Biochemist: How does a helical binder grip a site made mostly of loops, where charged side chains surround small nonpolar patches? The target is the ADP-ribose glycohydrolase OARD1: MAGSPNEDSEGSRITYVKGDLFACPKTDSLAHCISEDCRMGAGIAVLFKKKFGGVQELLSQQKKSGEVAVLKRDGRYIYYLITKKRASHKPTYENLQKSLEAMKSHCLKNGVTDLSMPRIGCGLDRLQWEHVSAMIEEVFDATDIRITVYTL

The starting design is an 89-residue minibinder: PSAVEREFREMFREAQRLFREAQRLAREASEDSREQFSEAREIFAEIRADYERPDYENMTDEEADDLRHEFRYIIDAFRFLIAMIRAEQ

Co-folded model of the target and the binder:
């Protein structure tokens, strides 16, 4: 059973669900962070690679840190926020913010209303979720896009 | 050796132990798992080059934090790969 949304009603755009990200509604677009080299060898990126493939398609987009690469799968988008140069490097908050802005722009242009994601930047990348979540709220503030964050 | 150099020697020994275990398991693993091991091996080689620096006494706190992050990444990558291969059996 998927967990009920745990909403703090003060106008937060983020709903938290404990569970498997990939059990999200099939109509939700997805997001996670990767590096410019598109190596998905650790963390949740491994599961994105296994489920959606597309490494060569992503590489051909030639996205740099601060940008977003995109695959379209089964009528929805899979967003790859490019936050660092190589897989083993640290991201920066600056590049994450830029990547989130790029993702927002793509969502608005393409009619995306629902995003599901993990606690991006916080697994192996070691960013602080308090800061990342505040950034997400700020970037998406003027939109009607609903964001669901899945935790284990 | 300095305290920071000793720290990285310990991290390197752990990464190398995990690498050898992953390598052994990958011989009998699925094609996908073998490909993933090959990628991790390439990343570990890059990290080893960063680790084998001649100038630890001049290492800044930022450089140490960066190298520490690289080791955390590869250690977690090998641990995850090992668990995945074992689950395939």
């Amino acid at each position: 059973m998927a967990g009920s949304p745990n909403e703090d009603s003060e106008g937060s755009r983020i709903t938290y669900v404990k569970g498997d990200l990939f059990a999200c509604p099939k109509t939700d677009s997805l997001a996670h962070c990767i590096s410019e080299d598109c190596r998905m060898g650790a963390g949740i990126a491994v599961l994105f690679k296994k489920k959606f493939g597309g490494v060569q398609e992503l590489l051909s987009q030639q996205k740099k840190s601060g940008e977003v690469a995109v695959l379209k799968r089964d009528g929805r988008y899979i967003y790859y926020l490019i936050t660092k140069k190589r897989a083993s490097h640290k991201p920066t908050y600056e590049n994450l913010q830029k990547s989130l802005e790029a993702m927002k722009s793509h969502c608005l242009k393409n009619g995306v209303t629902d995003l599901s994601m993990p606690r991006i930047g916080c697994g192996l990348d070691r960013l602080q979720w308090e800061h990342v979540s505040a950034m997400i709220e700020e970037v998406f503030d003027a939109t009607d896009i609903r964001i669901t964050v899945y935790t284990l | 050796p300095s305290a920071v150099e000793r720290e990285f020697r310990e991290m390197f020994r752990e990464a190398q132990r995990l690498f050898r275990e992953a390598q052994r398991l990958a011989r009998e693993a699925s094609e996908d798992s073998r490909e993933q091991f090959s990628e991790a091996r390439e990343i570990f080689a890059e990290i080893r080059a960063d680790y084998e620096r001649p100038d630890y006494e001049n290492m800044t706190d930022e450089e140490a934090d960066d190298l520490r992050h690289e080791f955390r990444y590869i250690i977690d990558a090998f641990r995850f790969l090992i668990a995945m291969i074992r689950a395939e059996q």

Structural biologist: It has to pair charges and fit the surface between them, here using its second and third helices. Every structure and binding outcome we discuss is computed, not measured.

Biochemist: With that design as the baseline, what is expected of the binder replacements D65W+Y73N?

Structural biologist: Binding is likely much impaired. On helix 3, Asp65 forms a salt bridge with the target's Lys90, and Tyr73 rests against its Ala42, Ala87, Ser88 and Leu124. The variant cannot be placed reliably. Losing either the charge or the ring could be responsible.

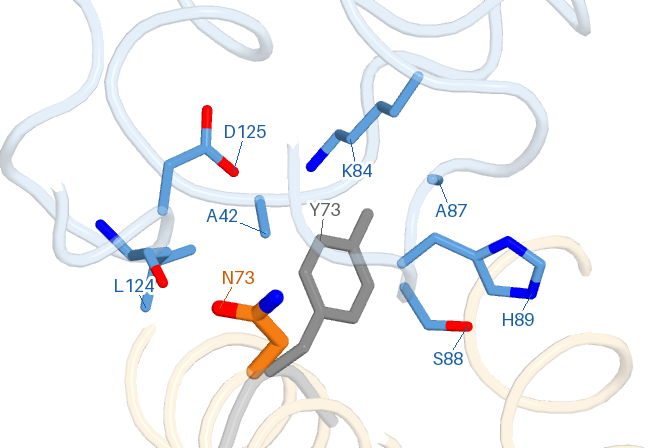
Y73N, laid onto the earlier pose, near the target's Ala42, Ala87, Ser88 and Leu124, with the old side chain gray, the new one orange and target residues blue. These views use one predicted model apiece and draw its polar contacts as dashes; the discussion ignores those that don't recur across predictions.

Biochemist: Is Q36I+E70D harmful or helpful?

Structural biologist: Very harmful, by prediction. Gln36 on helix 2 lies against the target's Val46, and Glu70 on helix 3 against its Ser88. With a branched hydrocarbon and a shorter acid there, no dependable pose emerges, and the effects cannot be separated.

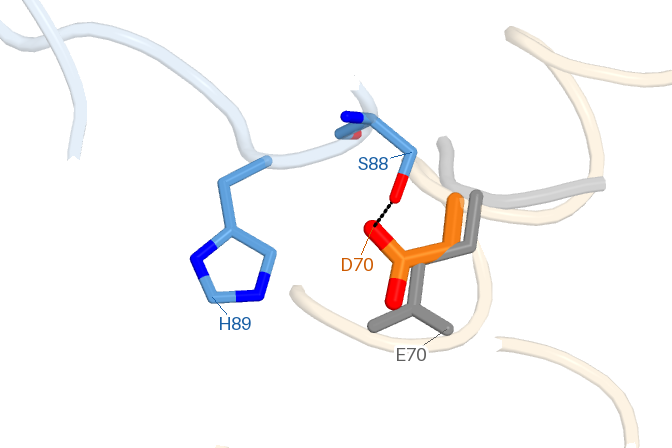
E70D beside the target's Ser88 and His89.

Biochemist: True or false: E39A changes binding very little.

Structural biologist: False; predicted binding deteriorates. The binder's Glu39, on helix 2, leans on the target's Arg39 and pairs with its Lys49. Alanine keeps neither contact, and a new hydrogen bond from binder Glu70 to target Ser88 apparently fails to compensate.

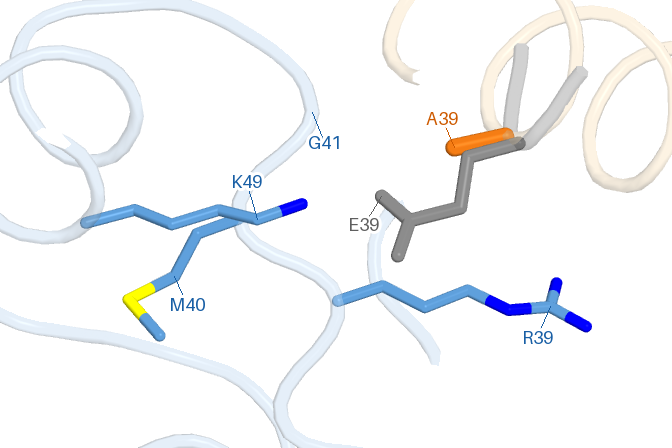
E39A with the target's Arg39, Gly41 and Lys49.

Biochemist: What is the forecast for I47E+Y73F?

Structural biologist: Likely far weaker binding, with no trustworthy pose. Ile47 on helix 2 only grazes the target's Ser88, while Tyr73 sits among its loops. Glutamate adds a charge and phenylalanine removes a hydroxyl; either might upset the fit.

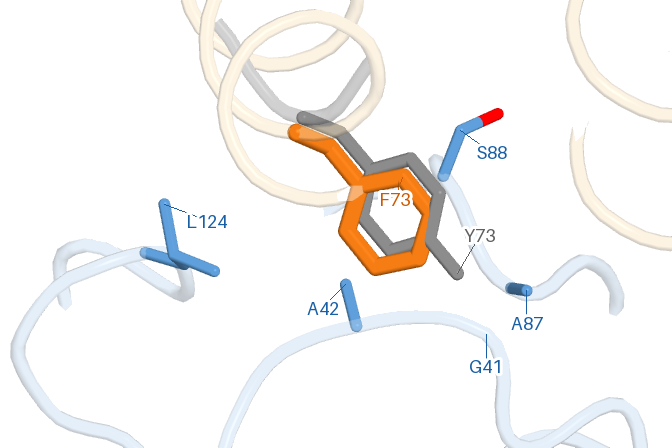
Y73F among the target's Gly41, Ala42, Ala87, Ser88 and Leu124.

Biochemist: Does H69F+A77S, both on helix 3, help or harm?

Structural biologist: Neither; it is modelled as roughly neutral, so the baseline stays. Phenylalanine loses His69's hydrogen bond to the backbone of target His89, but keeps packing against His89, Lys90 and Asp125 and adds Ser88 and Arg126. Broader ring contact may offset the lost bond. Binder residue 77 only brushes the target either way.

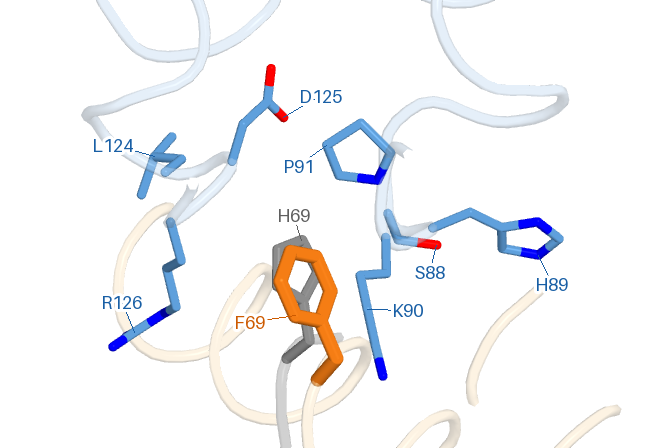
H69F against the target's Ser88, His89, Lys90, Asp125 and Arg126.

Biochemist: Is it true that E46L makes little difference?

Structural biologist: No, binding is expected to decline. Glu46 on helix 2 forms salt bridges with the target's Arg39 and Arg86. Leucine still touches Arg86 but balances neither charge, which probably explains the cost.

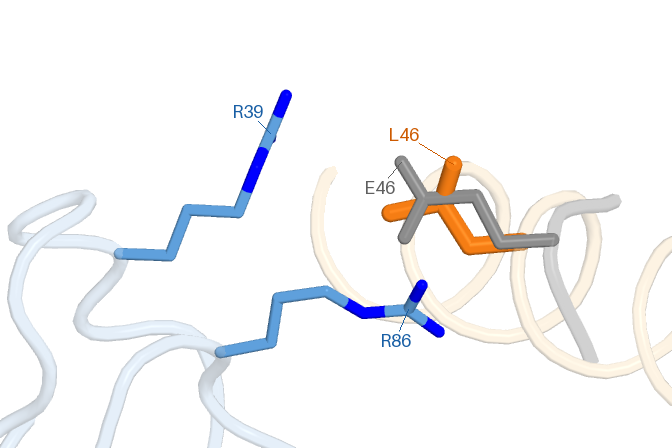
E46L beside the target's Arg39 and Arg86.

Biochemist: How should D76E compare with the baseline?

Structural biologist: Binding is likely improved, and this becomes the baseline. Both acids, on helix 3, pack against the target's Leu124. An extra methylene could allow a more comfortable fit, but the contacts themselves do not explain the gain.

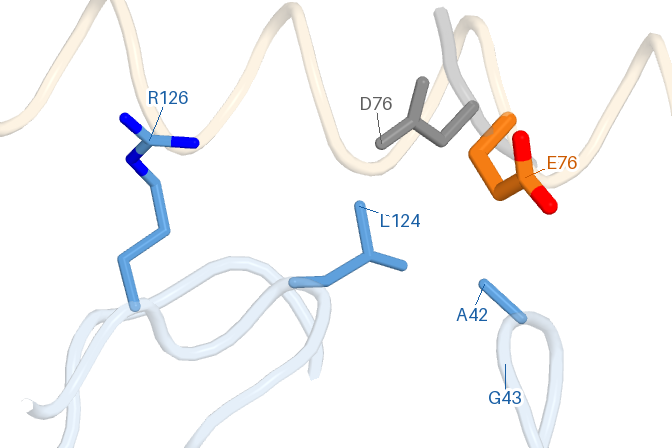
D76E near the target's Leu124 and Arg126.

Biochemist: Is Y73W helpful or harmful?

Structural biologist: Harmful in the prediction. In this baseline, Tyr73 hydrogen-bonds to the backbone of target Gly41 and contacts Ala42, Ala87 and Ser88. Tryptophan keeps that packing, adds Leu124 and bonds to the Ala87 backbone instead. Meanwhile binder Phe80 leaves target Val46. The larger ring may seat the binder differently, so added local contact need not pay. Tyrosine stays.

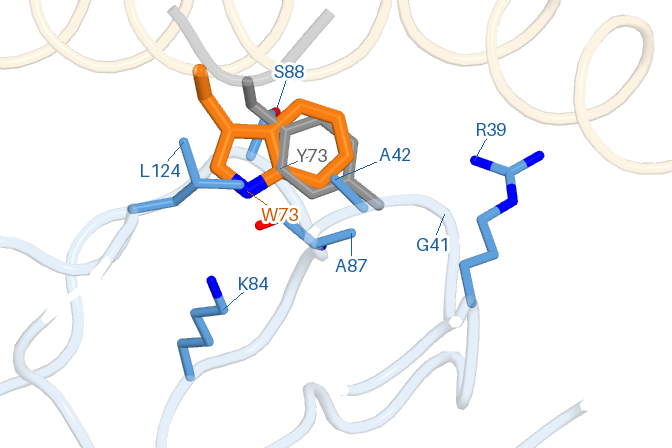
Y73W among the target's Gly41, Ala42, Ala87, Ser88 and Leu124.

Biochemist: True or false: D65L leaves binding much as it is.

Structural biologist: False; computed binding falls sharply. Leucine loses Asp65's salt bridge with the target's Lys90 and finds no lasting contact. The neighboring binder residue Asp66 loses its bridge to that lysine too, so the cost may come from releasing this whole acidic patch.

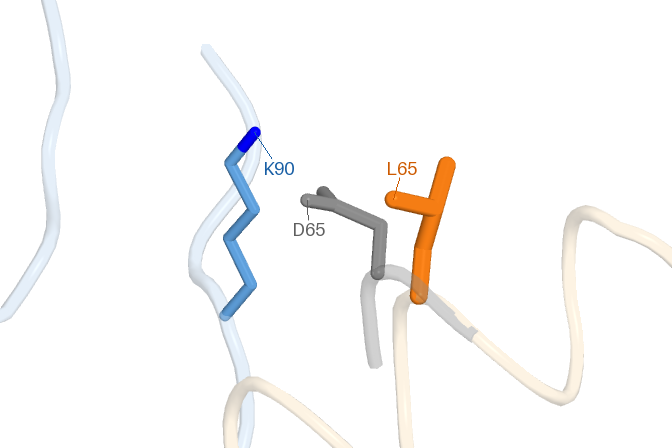
D65L near the target's Lys90.

Biochemist: What do you expect from E76D+A77S?

Structural biologist: Much weaker predicted binding. Asp76 retains contact with the target's Leu124 and even gains a salt bridge with Arg126, while Ser77 scarcely meets the surface. Elsewhere, the binder loses Asp65's bridge to Lys90, Tyr73's bond to Gly41 and Phe80's contact with Val46. Undoing the earlier gain plausibly contributes, though serine may share the blame. Glu76 and Ala77 stay.

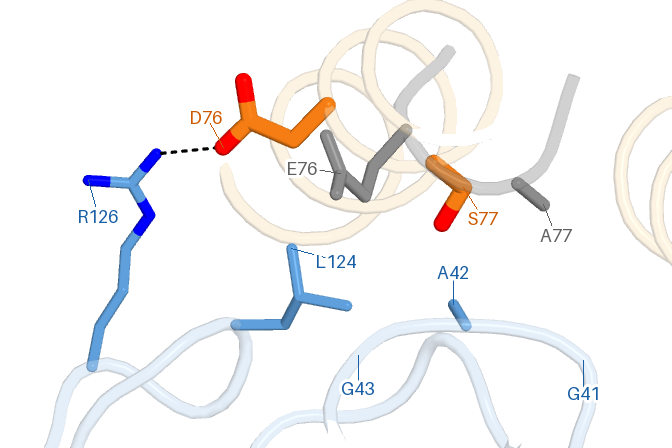
E76D+A77S with the target's Gly41, Ala42, Leu124 and Arg126.

Biochemist: Would A40L+Y73W harm or help?

Structural biologist: It is predicted to help, and both replacements enter the baseline. Ala40 on helix 2 has no stable contact, whereas leucine reaches the target's Gly41. Trp73 again packs against Ala42, Ala87, Ser88 and Leu124, trading tyrosine's Gly41 backbone bond for one to Ala87. Binder Asp32 and Glu35 gain salt bridges with target Lys50 and Lys49, although the Asp65 bridge and Phe80 packing disappear.

Since tryptophan alone fares worse, Leu40 makes the difference between those two variants, perhaps by covering the glycine that tyrosine releases. Whether leucine would help without tryptophan is unknown.

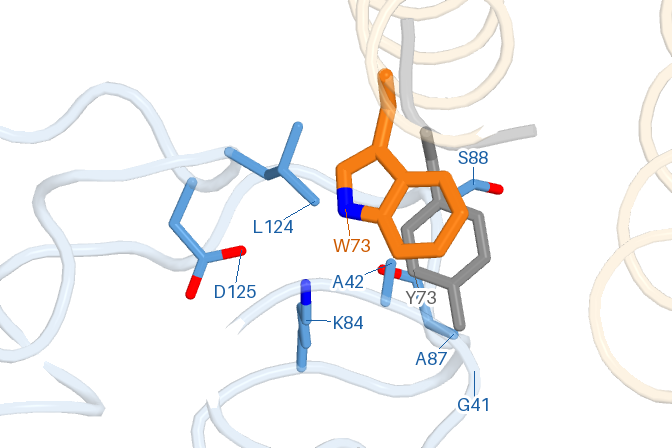
Y73W in the A40L+Y73W variant, with the target's Gly41, Ala42, Ala87, Ser88 and Leu124.

Biochemist: True or false: I43K has little effect.

Structural biologist: False; modelled binding deteriorates greatly. Ile43 on helix 2 nestles against the target's Arg39 and Ala87. Lysine leaves no credible pose, possibly because it brings a long, positive side chain beside that arginine.

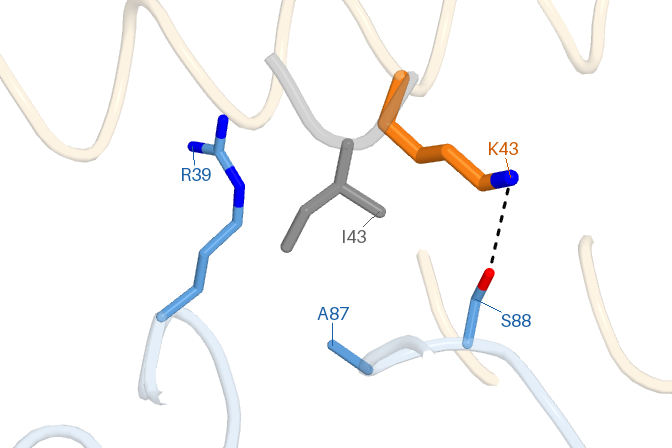
I43K near the target's Arg39, Ala87 and Ser88.

Biochemist: What is the outlook for I47V+E70A?

Structural biologist: Binding is likely far poorer. In the baseline, binder Ile47 contacts the target's Ser88, while Glu70 hydrogen-bonds to that serine and packs against it and His89. In the variant the binder shifts: Val47 has no consistent contact, Ala70 just skims target Gly41 and Ala42, and binder Glu46 loses its bridge to Arg39. Together the smaller side chains seem to lose hold of the Ser88 loop.

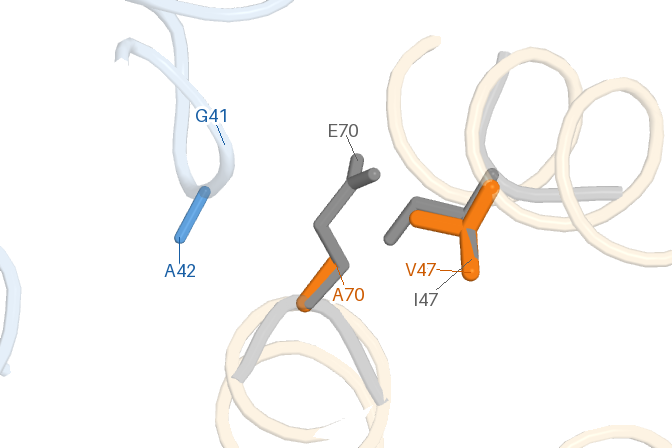
I47V+E70A with the target's Gly41 and Ala42, the old binder laid onto the new pose.

Biochemist: Is H69K a help or a hindrance?

Structural biologist: A severe hindrance, by prediction. The binder's His69 lies against the target's His89, Lys90, Asp125 and Arg126, and with lysine the placement becomes uncertain. Phenylalanine is tolerated in the earlier pair, so a largely uncharged ring may suit this spot better than a flexible cation near Lys90 and Arg126.

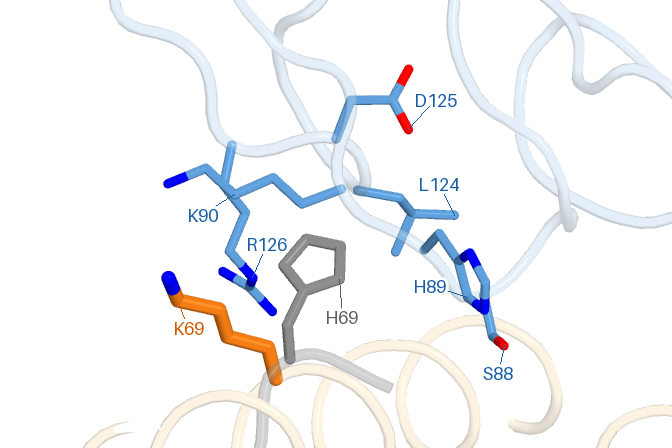
H69K with the target's His89, Lys90, Asp125 and Arg126.

Biochemist: True or false: E42G+I47V hardly alters binding.

Structural biologist: True, as modelled, and the baseline is kept. Glycine on helix 2 gives up Glu42's salt bridge with the target's Arg39, and Val47 only lightly meets Ser88. That bridge appears dispensable, perhaps because binder Glu46 also serves the arginine. Tolerance of valine here points toward E70A as the main trouble in the earlier pair, without isolating it.

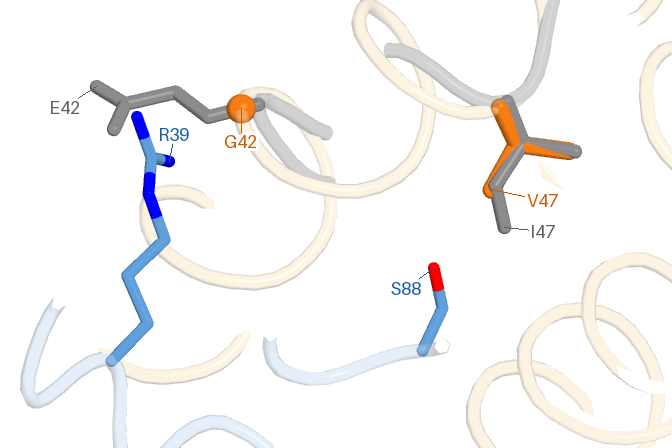
E42G+I47V beside the target's Arg39 and Ser88.

Biochemist: How is I43T expected to fare?

Structural biologist: Likely comparable to the baseline, which stands. Threonine makes only glancing contact with the target's Arg39 and Ala87, where isoleucine packs, and with Ser88. Binder Gln36 and Glu42 pick up packing on Gly41 and Arg39, respectively. This suggests that lysine's problem is charge or length more than lost hydrophobic contact.

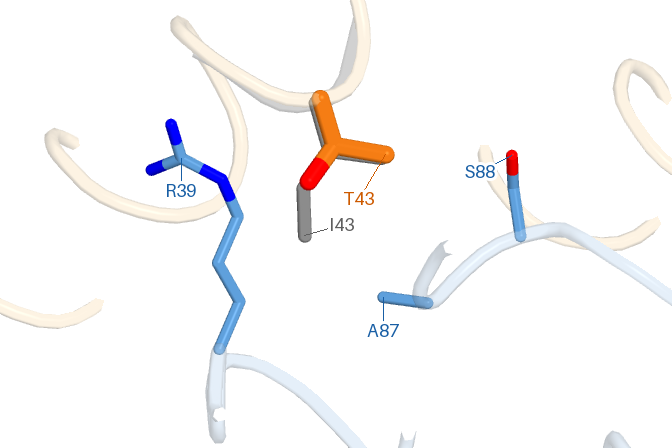
I43T near the target's Arg39, Ala87 and Ser88.

Biochemist: Which design comes out best overall?

Structural biologist: The one carrying A40L+Y73W+D76E, predicted to bind far better than the start, with a confidently modelled interface: PSAVEREFREMFREAQRLFREAQRLAREASEDSREQFSELREIFAEIRADYERPDYENMTDEEADDLRHEFRWIIEAFRFLIAMIRAEQ

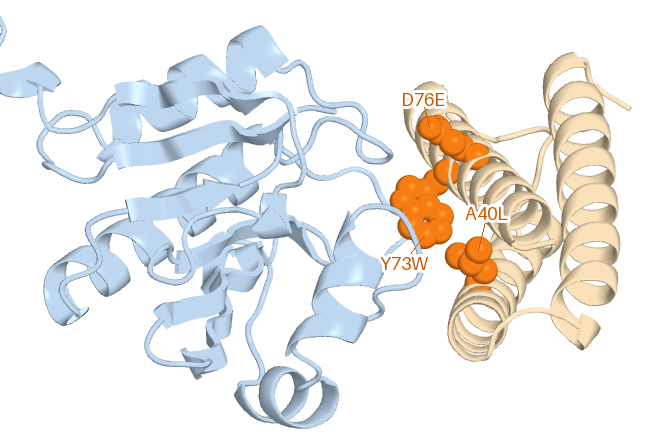
The whole final complex, with the target pale blue, the binder pale orange and side chains that differ from the start as orange spheres.

Biochemist: So what does this target want from a binder?

Structural biologist: The predictions favor acids facing its basic rim. On helix 2, binder Glu39 pairs with target Lys49, and Glu46 with Arg39 and Arg86; replacing either is costly. Binder Asp32, Glu35 and Asp50 add bridges to Lys50, Lys49 and Arg86, though none is probed directly. On helix 3, glutamate is preferred to aspartate at 76, where it ends up against the target's Leu124 and paired with Arg126.

Between those charges, they favor Trp73 among the target's Ala42, Ala87, Ser88 and Leu124, provided Leu40 accompanies it over Gly41. They also support a ring at binder position 69, a compact uncharged residue at 43 and probably a full-length glutamate at 70 to hold the target's Ser88. Binder positions 42 and 47 seem to tolerate trimming.

They argue against lysine at 43 or 69 and against leucine at 46 or 65, even though Asp65's bridge is absent from the final interface. An added contact alone does not assure better predicted binding, so each side chain needs judging together with its neighbors.